A short loop between helices is an awkward thing to bind. This site, on a Fic family protein from Pseudomonadota, mixes exposed backbone and polar side chains with a few hydrophobic patches. An antibody must displace water there and replace the hydrogen bonds that water supplied.

Target sequence: MREAGDTDQVSDQVKMLLEAIGNSELSGSELMNALGFSHRPTFRANYLNPAMESGWLDRTQPGSPRSPTQRYRLSEKARIWLQTRNEA

Starting antibody Fv: VH: QVQLVESGGGVVQPGRSLRLSCAASGFDFRKQAIHWVRQAPGKGLEWVALIGAVPSHKYYADSVKGRFTISRDNSKNTVYLQVNTLRAEDTALYYCARLGPYTEYQESAGFEYWGQGTLVTVSS VL: QSVLTQPPSVSAAPGQMVTISCSGSSSNIGRFGVSWYQHLPGTAPKLLIYDNNKRPSGIPDRFSGSKSGTSVTLGITGLQTGDEADYYCGTQDLSVPGHVFGGGTKLTVL

Folding the sequences together gives this model.
Amino acid sequence: MREAGDTDQVSDQVKMLLEAIGNSELSGSELMNALGFSHRPTFRANYLNPAMESGWLDRTQPGSPRSPTQRYRLSEKARIWLQTRNEA
Amino acid sequence: QVQLVESGGGVVQPGRSLRLSCAASGFDFRKQAIHWVRQAPGKGLEWVALIGAVPSHKYYADSVKGRFTISRDNSKNTVYLQVNTLRAEDTALYYCARLGPYTEYQESAGFEYWGQGTLVTVSS
Amino acid sequence: QSVLTQPPSVSAAPGQMVTISCSGSSSNIGRFGVSWYQHLPGTAPKLLIYDNNKRPSGIPDRFSGSKSGTSVTLGITGLQTGDEADYYCGTQDLSVPGHVFGGGTKLTVL
């Protein structure tokens, strides 16, 4: 499945998010902390929003998108992508 | 309560190496990126490197790329900076630091927590 | 030279006020929030201001920050002899992965 993984490969920015979240659930601030980012608008514009728009992440509270307790987890698509990316 | 403590500095000749350590306590180290910032004598602060919570997420200033290696051991709450092929311009006090505060209303964080620094002197 | 430009020194008498400027460009100060640090000899740097004008807990309101275009200013009122220190501005820059800092300003309280 090399071609599907290569042509659909997420940007380096989204890959960093997927690796930081793994099997857990993290808030936007926890992701920034984990990745060492200092600027929230850039993080949202270049990392979080593109990952959400492309279906790589799910909100834990989808009915309250602006909740201050919002967390993010990997979508099924993202979990599959990570598992299949381990080809040698 | 957050505490960062650097160690491993010393006096070395050009071309030699040192391993600096940053021991952390008072926060969940496994979930935090850690930075190194240095200050050469009579000079300002210079950002050096960062390591994310995931150890493969590493970034370096151009001035040290290829010579310094950052790593972490989450079981020991410690970040390491291997400083190789040292040059006179690497002489500095080396700090580890952590960004913050992160609030719902802030757009940018600064370096909220710092260690006391460990001195590296490169003398020929 | 530092990416961000600060005056090398400023001075004023106890009880008075000073300002310390920091000039950058659209790739740094014009885009990202700025932090200010106090560095007393023999201690770790201390965050005074983040996000241009916000104070961390424990920083008195006689420290203030402001931004205009690609420049920022740290204001210190009611100067005390203990304020004698080096002061640095710092922020992100589009061209580097981390942070850039000013060259520092030595404050002398006469």

Every structure, and every gain, loss or tie described here, is a computational estimate rather than a measurement. Antibody residues are marked VH or VL and numbered sequentially along each chain; all others belong to the target. Each mutant is built on, and compared with, the best design so far, called the template.

At the start, CDR-H1 and CDR-H2 meet the helix ending at Leu35, with CDR-H2 also reaching Met16, Glu19 and Ala20. CDR-H3 runs along the Gly36–His39 loop to Arg40, while VL approaches Ser38 and His39.

## Mutant 1: VH Gln32→Phe

VH Gln32, in CDR-H1, rests against target Asn33. Replacing it with Phe brings a predicted gain in affinity, and this mutant becomes the template. Phe keeps that contact, and neighboring VH Lys31 gains a backbone hydrogen bond with Ala34. The stiffer ring may help seat the CDR against the helix end.

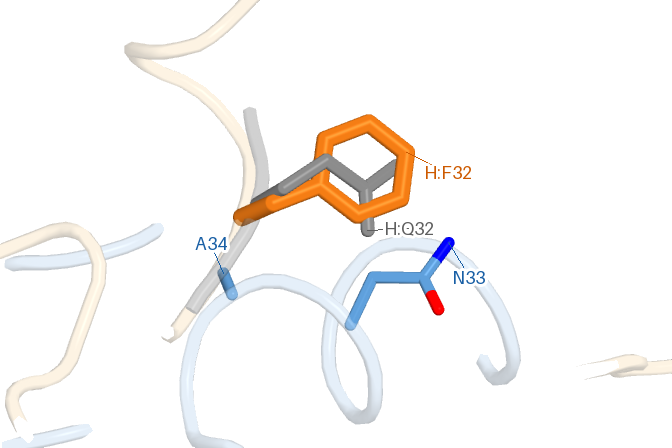
VH Gln32→Phe beside Asn33 and Ala34, with the old side chain gray, the new one orange and target residues blue. Each close-up shows one of several predicted models, with close polar atoms joined by dashes; only those that persist from model to model count as bonds in the text.

## Mutant 2: VH His57→Val

VH His57, in CDR-H2, lies against Met16 and Leu35 and hydrogen-bonds to the Leu35 backbone. With Val, predicted binding holds about steady, so the template stays. Val retains the packing without the hydrogen bond, while VH Leu99 loses touch with Gly36. Covering this hydrophobic patch may matter more than bonding to it.

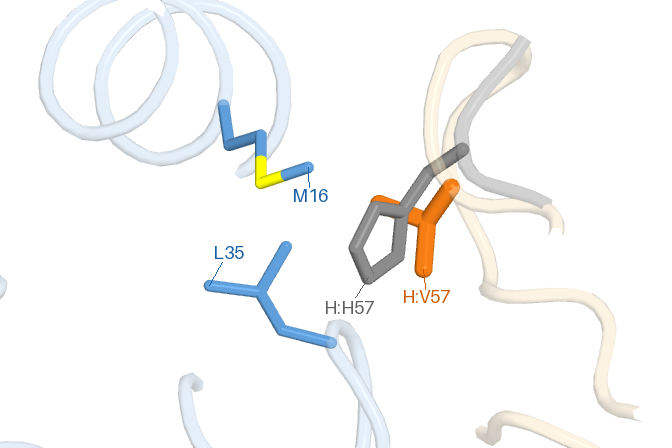
VH His57→Val next to Met16 and Leu35.

## Mutant 3: VH Leu50→Val + VL Arg31→Tyr

VH Leu50 grazes Leu35 and Gly36, and VL Arg31, in CDR-L1, brushes His39. Next to the template, this mutant is expected to bind worse, and it is dropped. Tyr packs against His39, but the shorter Val has no consistent target contact. A gap left by Leu could be responsible, though either mutation may be at fault.

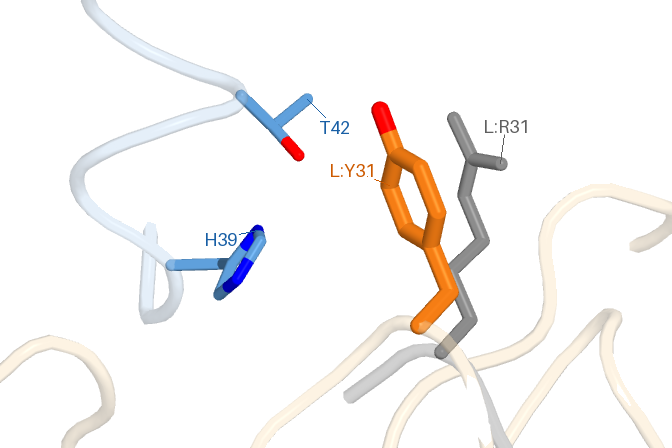
VL Arg31→Tyr with His39 and Thr42.

## Mutant 4: VH Tyr102→Gln + VL Phe32→Asn

VH Tyr102, in CDR-H3, contacts Met32 and Asn33 and hydrogen-bonds to the Phe37 backbone; VL Phe32 leans on His39. The modeled complex suggests tighter binding, making this the new template.

VH Gln102 preserves those interactions, reaches Ser29 and adds a hydrogen bond from its backbone to Asn33. VL Asn32 stays against His39 and bonds to Thr42. Nearby, VL Arg31 and VL Gln92 gain hydrogen bonds to the target loop. Slimmer amides plausibly suit this polar surface, but their contributions cannot be separated.

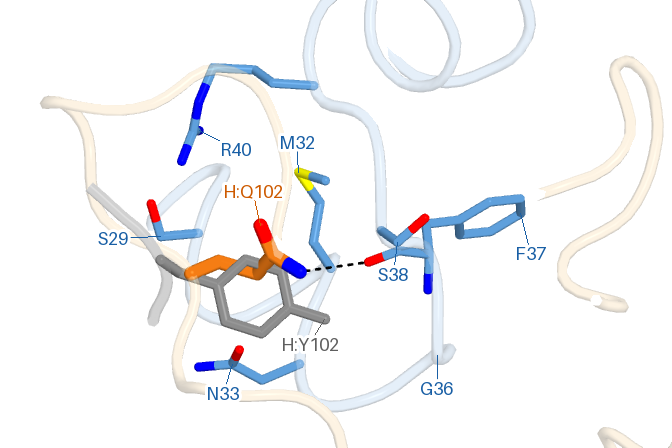
VH Tyr102→Gln among Ser29, Met32, Asn33 and Phe37.

## Mutant 5: VH Gln102→His + VL Pro97→Leu

VH Gln102 spans Ser29, Met32, Asn33 and the Phe37 backbone, while VL Pro97, in CDR-L3, sits against Phe37. The prediction shows little change in affinity, and neither mutation is kept. His reproduces the hydrogen bonds of Gln and also touches Ser38; Leu still covers Phe37. Each seems able to do its predecessor's job, although CDR-H2 contacts around Glu19 reshuffle.

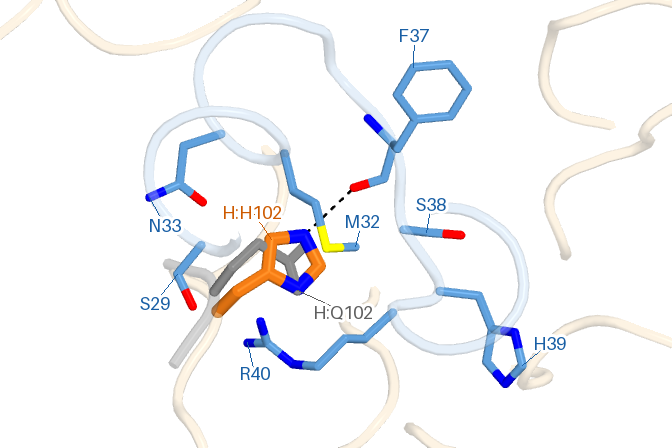
VH Gln102→His with Ser29, Met32, Asn33, Phe37 and Ser38.

## Mutant 6: VH Phe32→Tyr + VH Ala53→Arg

VH Phe32 packs against Asn33, and VH Ala53 nestles against Ala34, with a hydrogen bond between their backbones. The computed verdict is weaker binding, so the template stands. Both replacements keep those contacts, but VH Val54 leaves Ala20 and VH Glu104 leaves Pro68. The long Arg or the added hydroxyl may nudge the antibody out of position.

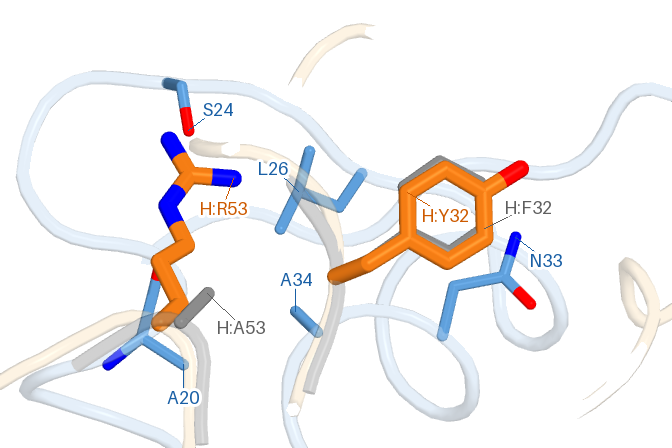
VH Ala53→Arg + VH Phe32→Tyr near Ala20, Asn33 and Ala34.

## Mutant 7: VL Val96→Leu

VL Val96, in CDR-L3, only skims Tyr47. The Leu mutant is predicted to bind about as well as the template and is not adopted. Leu makes equally little contact, so an extra carbon at this edge probably buries little surface.

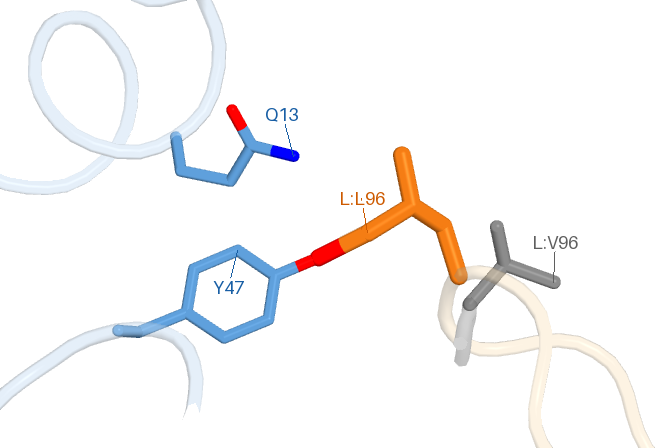
VL Val96→Leu with Gln13 and Tyr47.

## Mutant 8: VH Leu99→His + VH Tyr105→Trp + VL Pro97→Glu

VH Leu99 covers Gly36 and Ser38, VH Tyr105 grazes Pro68, and VL Pro97 contacts Phe37. Modeling suggests that the combination loosens binding, and it is set aside. His keeps the contacts of Leu, but neither Trp nor Glu reliably touches the target. A carboxylate is a poor partner for a phenyl ring, making Glu a plausible but unconfirmed cause.

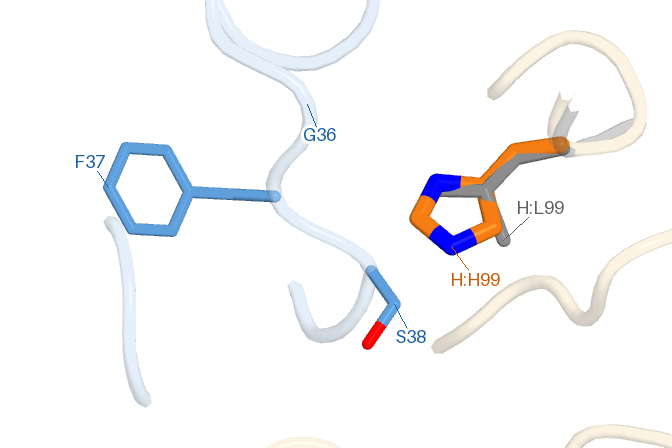
VH Leu99→His beside Gly36, Phe37 and Ser38.

## Mutant 9: VH Phe32→Leu

VH Phe32 presents a flat ring to Asn33. Leu in its place carries a predicted loss of affinity, so Phe stays. Leu still touches Asn33, but VH Leu99 slips off Gly36. Hydrophobicity alone appears insufficient here; the size or shape of the ring may matter.

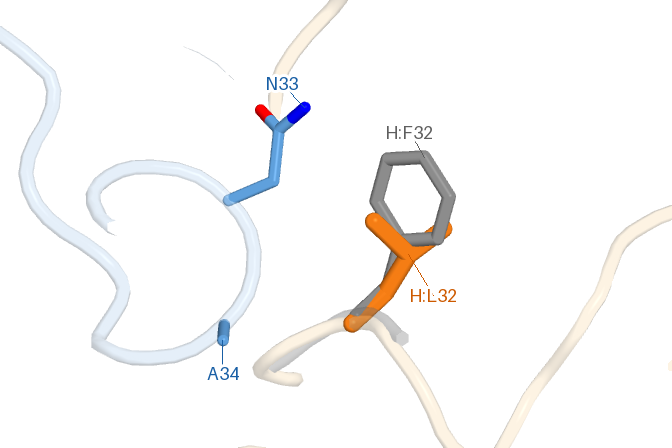
VH Phe32→Leu next to Asn33 and Ala34.

## Mutant 10: VH Lys31→Arg

VH Lys31 uses its backbone to hydrogen-bond with the backbone of Ala34. Computed binding is essentially level with Arg, and the template is unchanged. Arg keeps that bond and adds a salt bridge to Glu30. Such pairs often yield little at a protein surface, because both charges must give up favorable contact with water.

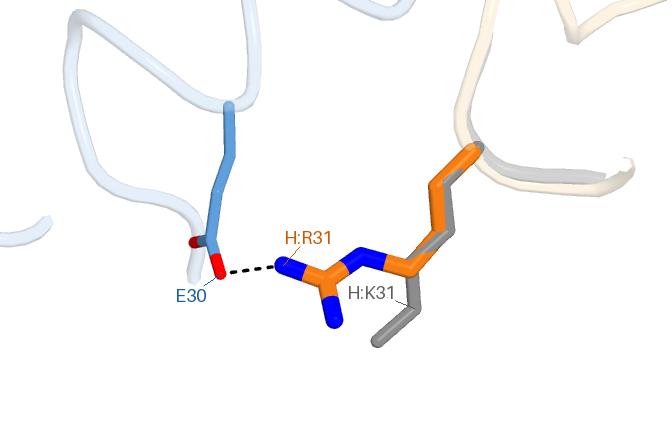
VH Lys31→Arg with Glu30.

## Mutant 11: VH Leu99→Ile + VL Arg31→Asn

VH Leu99 lies over Gly36 and Ser38, and the VL Arg31 backbone bonds to His39. This mutant is expected to roughly match the template and is not carried forward. Ile keeps Ser38 but loses Gly36, while the Asn backbone bonds to both His39 and Thr42. Hydrogen bonds come and go elsewhere too, so gains and losses may cancel.

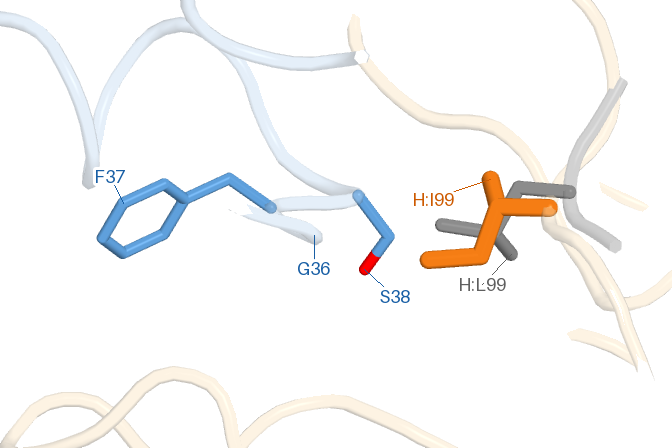
VH Leu99→Ile beside Gly36, Phe37 and Ser38.

## Mutant 12: VH Ala33→Val + VH Ser108→Ala

VH Ala33, in CDR-H1, shares a backbone hydrogen bond with Asn33, and VH Ser108, in CDR-H3, touches His39. The model points to much weaker binding, and both mutations are discarded. The original contacts survive, and Val adds packing against Leu35 and Gly36. That may represent crowding where the backbones approach closely, though the lost Ser hydroxyl could also matter.

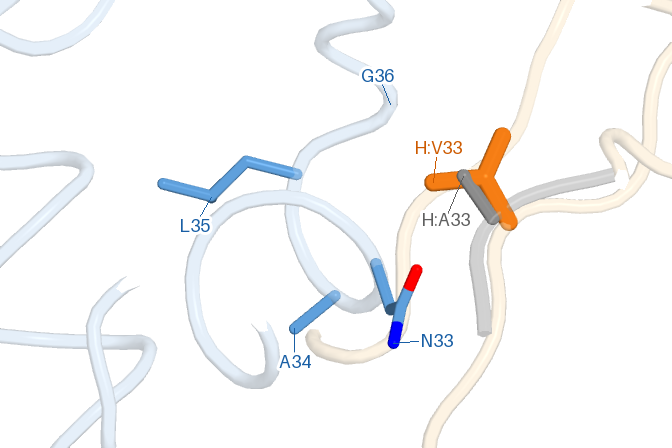
VH Ala33→Val against Asn33, Ala34, Leu35 and Gly36.

## Mutant 13: VH Ala33→Pro + VH Ala109→Leu

VH Ala33 and VH Ala109 pair backbone to backbone with Asn33 and Ser38, respectively. Predicted affinity falls sharply, so the template is retained. Leu keeps its hydrogen bond, but Pro, which has no amide hydrogen, loses the one to Asn33 and instead packs against Asn33 and Gly36. VH Phe32 also comes away from Asn33. Disruption of CDR-H1 is a likely cause, although the bulk of Leu may contribute.

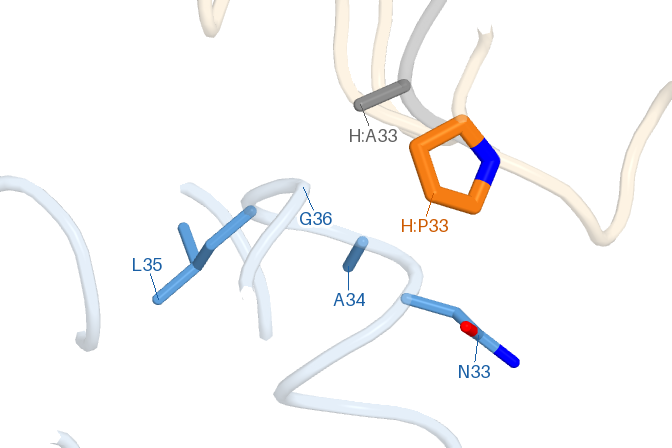
VH Ala33→Pro with Asn33, Ala34, Leu35 and Gly36.

## Mutant 14: VH Phe32→Gly

In the template, VH Phe32 lies against Asn33. With Gly, the computed verdict is poorer binding, and Phe is kept. Gly scarcely reaches Asn33, and contacts with Ala20 and Gly36 disappear, despite new ones to Met16, Glu19 and His39. Together with the Gln and Leu results, this suggests that the ring both covers Asn33 and supports the surrounding CDRs.

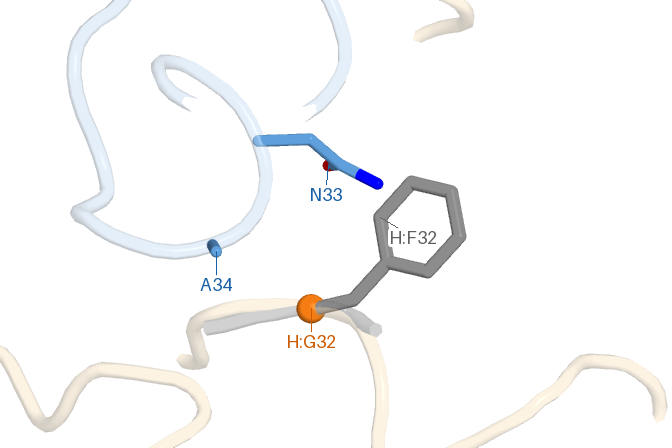
VH Phe32→Gly beside Asn33 and Ala34.

## Mutant 15: VH Glu104→Trp + VH Glu107→Asp

VH Glu104 hydrogen-bonds to Ser29, forms a salt bridge with Arg40 and touches Pro68. VH Glu107 pairs with the Arg40 backbone and packs against Pro41. Predicted binding is comparable to that of the template, which remains in place. Trp keeps only the Pro68 contact, whereas Asp preserves both interactions of Glu. The salt bridge seems dispensable, unless the larger ring or the Asp compensates.

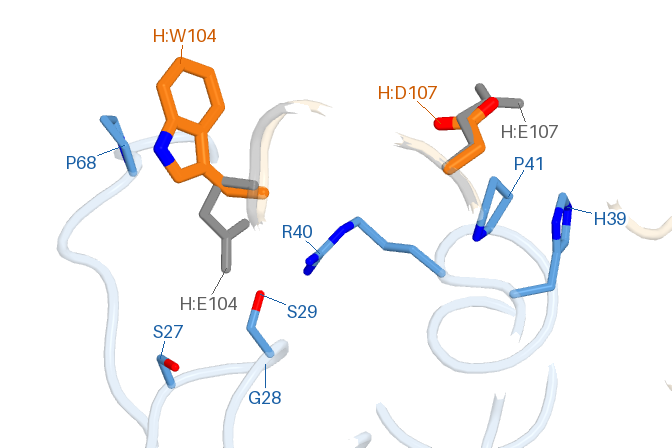
VH Glu104→Trp + VH Glu107→Asp around Ser29, Arg40, Pro41 and Pro68.

## Mutant 16: VH Gly100→Ala + VH Glu107→Asn + VL Asp93→Glu

VH Gly100 brushes Asn33, VH Glu107 meets Pro41 and the Arg40 backbone, and VL Asp93 has no consistent target contact. The modeled complex suggests stronger binding, and all three mutations enter the template.

Asn retains the contacts of Glu and adds a hydrogen bond from its backbone to His39, while VH Gln102 gains contact with Ser38. Ala still only brushes Asn33, and VL Glu93 remains off the target. A neutral Asn may be easier to strip of water, or Ala may stiffen CDR-H3, but no mutation is tested alone.

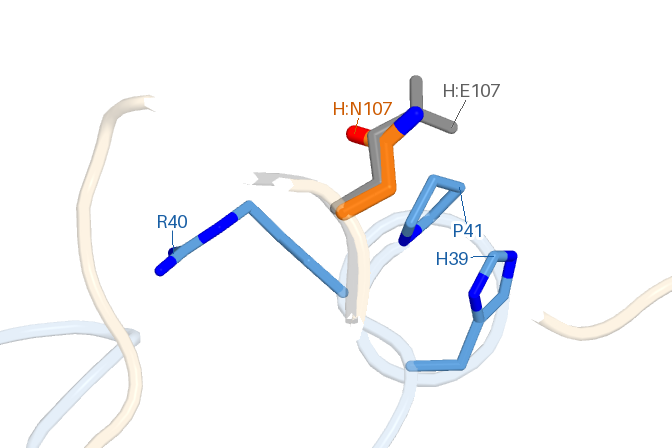
VH Glu107→Asn with His39, Arg40 and Pro41.

## Mutant 17: VL Asn32→Tyr

VL Asn32 touches His39 and hydrogen-bonds to Thr42. Tyr is predicted to make little difference to affinity and is not adopted. It packs against both residues, but the Thr42 bond is lost, as are the backbone bonds from VH Asn107 and VL Arg31 to His39. Added packing may offset the missing hydrogen bonds.

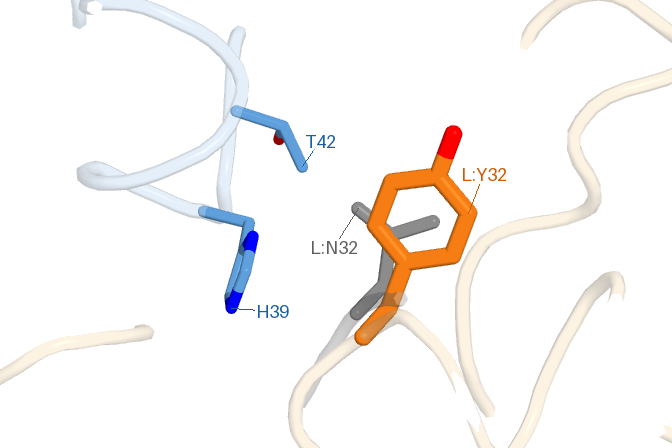
VL Asn32→Tyr beside His39 and Thr42.

## The resulting design

The best design overall is mutant 16, carrying VH Gln32→Phe + VH Tyr102→Gln + VH Gly100→Ala + VH Glu107→Asn + VL Phe32→Asn + VL Asp93→Glu. It is predicted to bind far better than the starting antibody, with a confidently modeled interface.

Final sequence: VH: QVQLVESGGGVVQPGRSLRLSCAASGFDFRKFAIHWVRQAPGKGLEWVALIGAVPSHKYYADSVKGRFTISRDNSKNTVYLQVNTLRAEDTALYYCARLAPQTEYQNSAGFEYWGQGTLVTVSS VL: QSVLTQPPSVSAAPGQMVTISCSGSSSNIGRNGVSWYQHLPGTAPKLLIYDNNKRPSGIPDRFSGSKSGTSVTLGITGLQTGDEADYYCGTQELSVPGHVFGGGTKLTVL

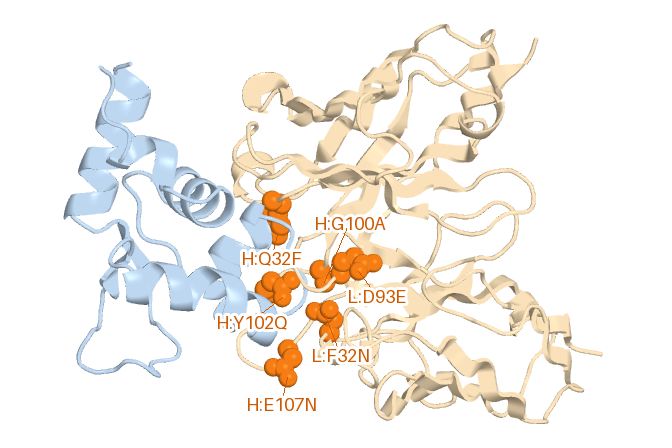
The whole final complex, with the target pale blue, the antibody pale orange and side chains that differ from the start as orange spheres.

## What this target wants

The predictions favor close pairing with the target backbone from Asn33 to Arg40. VH Lys31, VH Ala33 and VH Ala53 hold the helix end, while VH Asn107, VH Ala109 and VL Gln92 follow the loop into Arg40. The best-supported side-chain preference is Phe at VH 32, against Asn33, where Gln, Leu and Gly each fare worse.

The models also favor a hydrogen-bonding side chain at VH 102, either Gln or His, and accept Asn or Tyr at VL 32. Asn suits VH 107, though only as part of a combination. Met16 and Leu35 can be covered by His or Val at VH 57, and Phe37 by nonpolar Pro or Leu at VL 97.

Keep Ala at VH 33, since both mutants replacing it show large predicted losses, albeit alongside other mutations. More tentatively, avoid Arg at VH 53, Glu at VL 97 and shortening VH Leu50. Salt bridges to Glu30 or Arg40 show no clear predicted benefit, and an added contact is not by itself evidence of a better fit.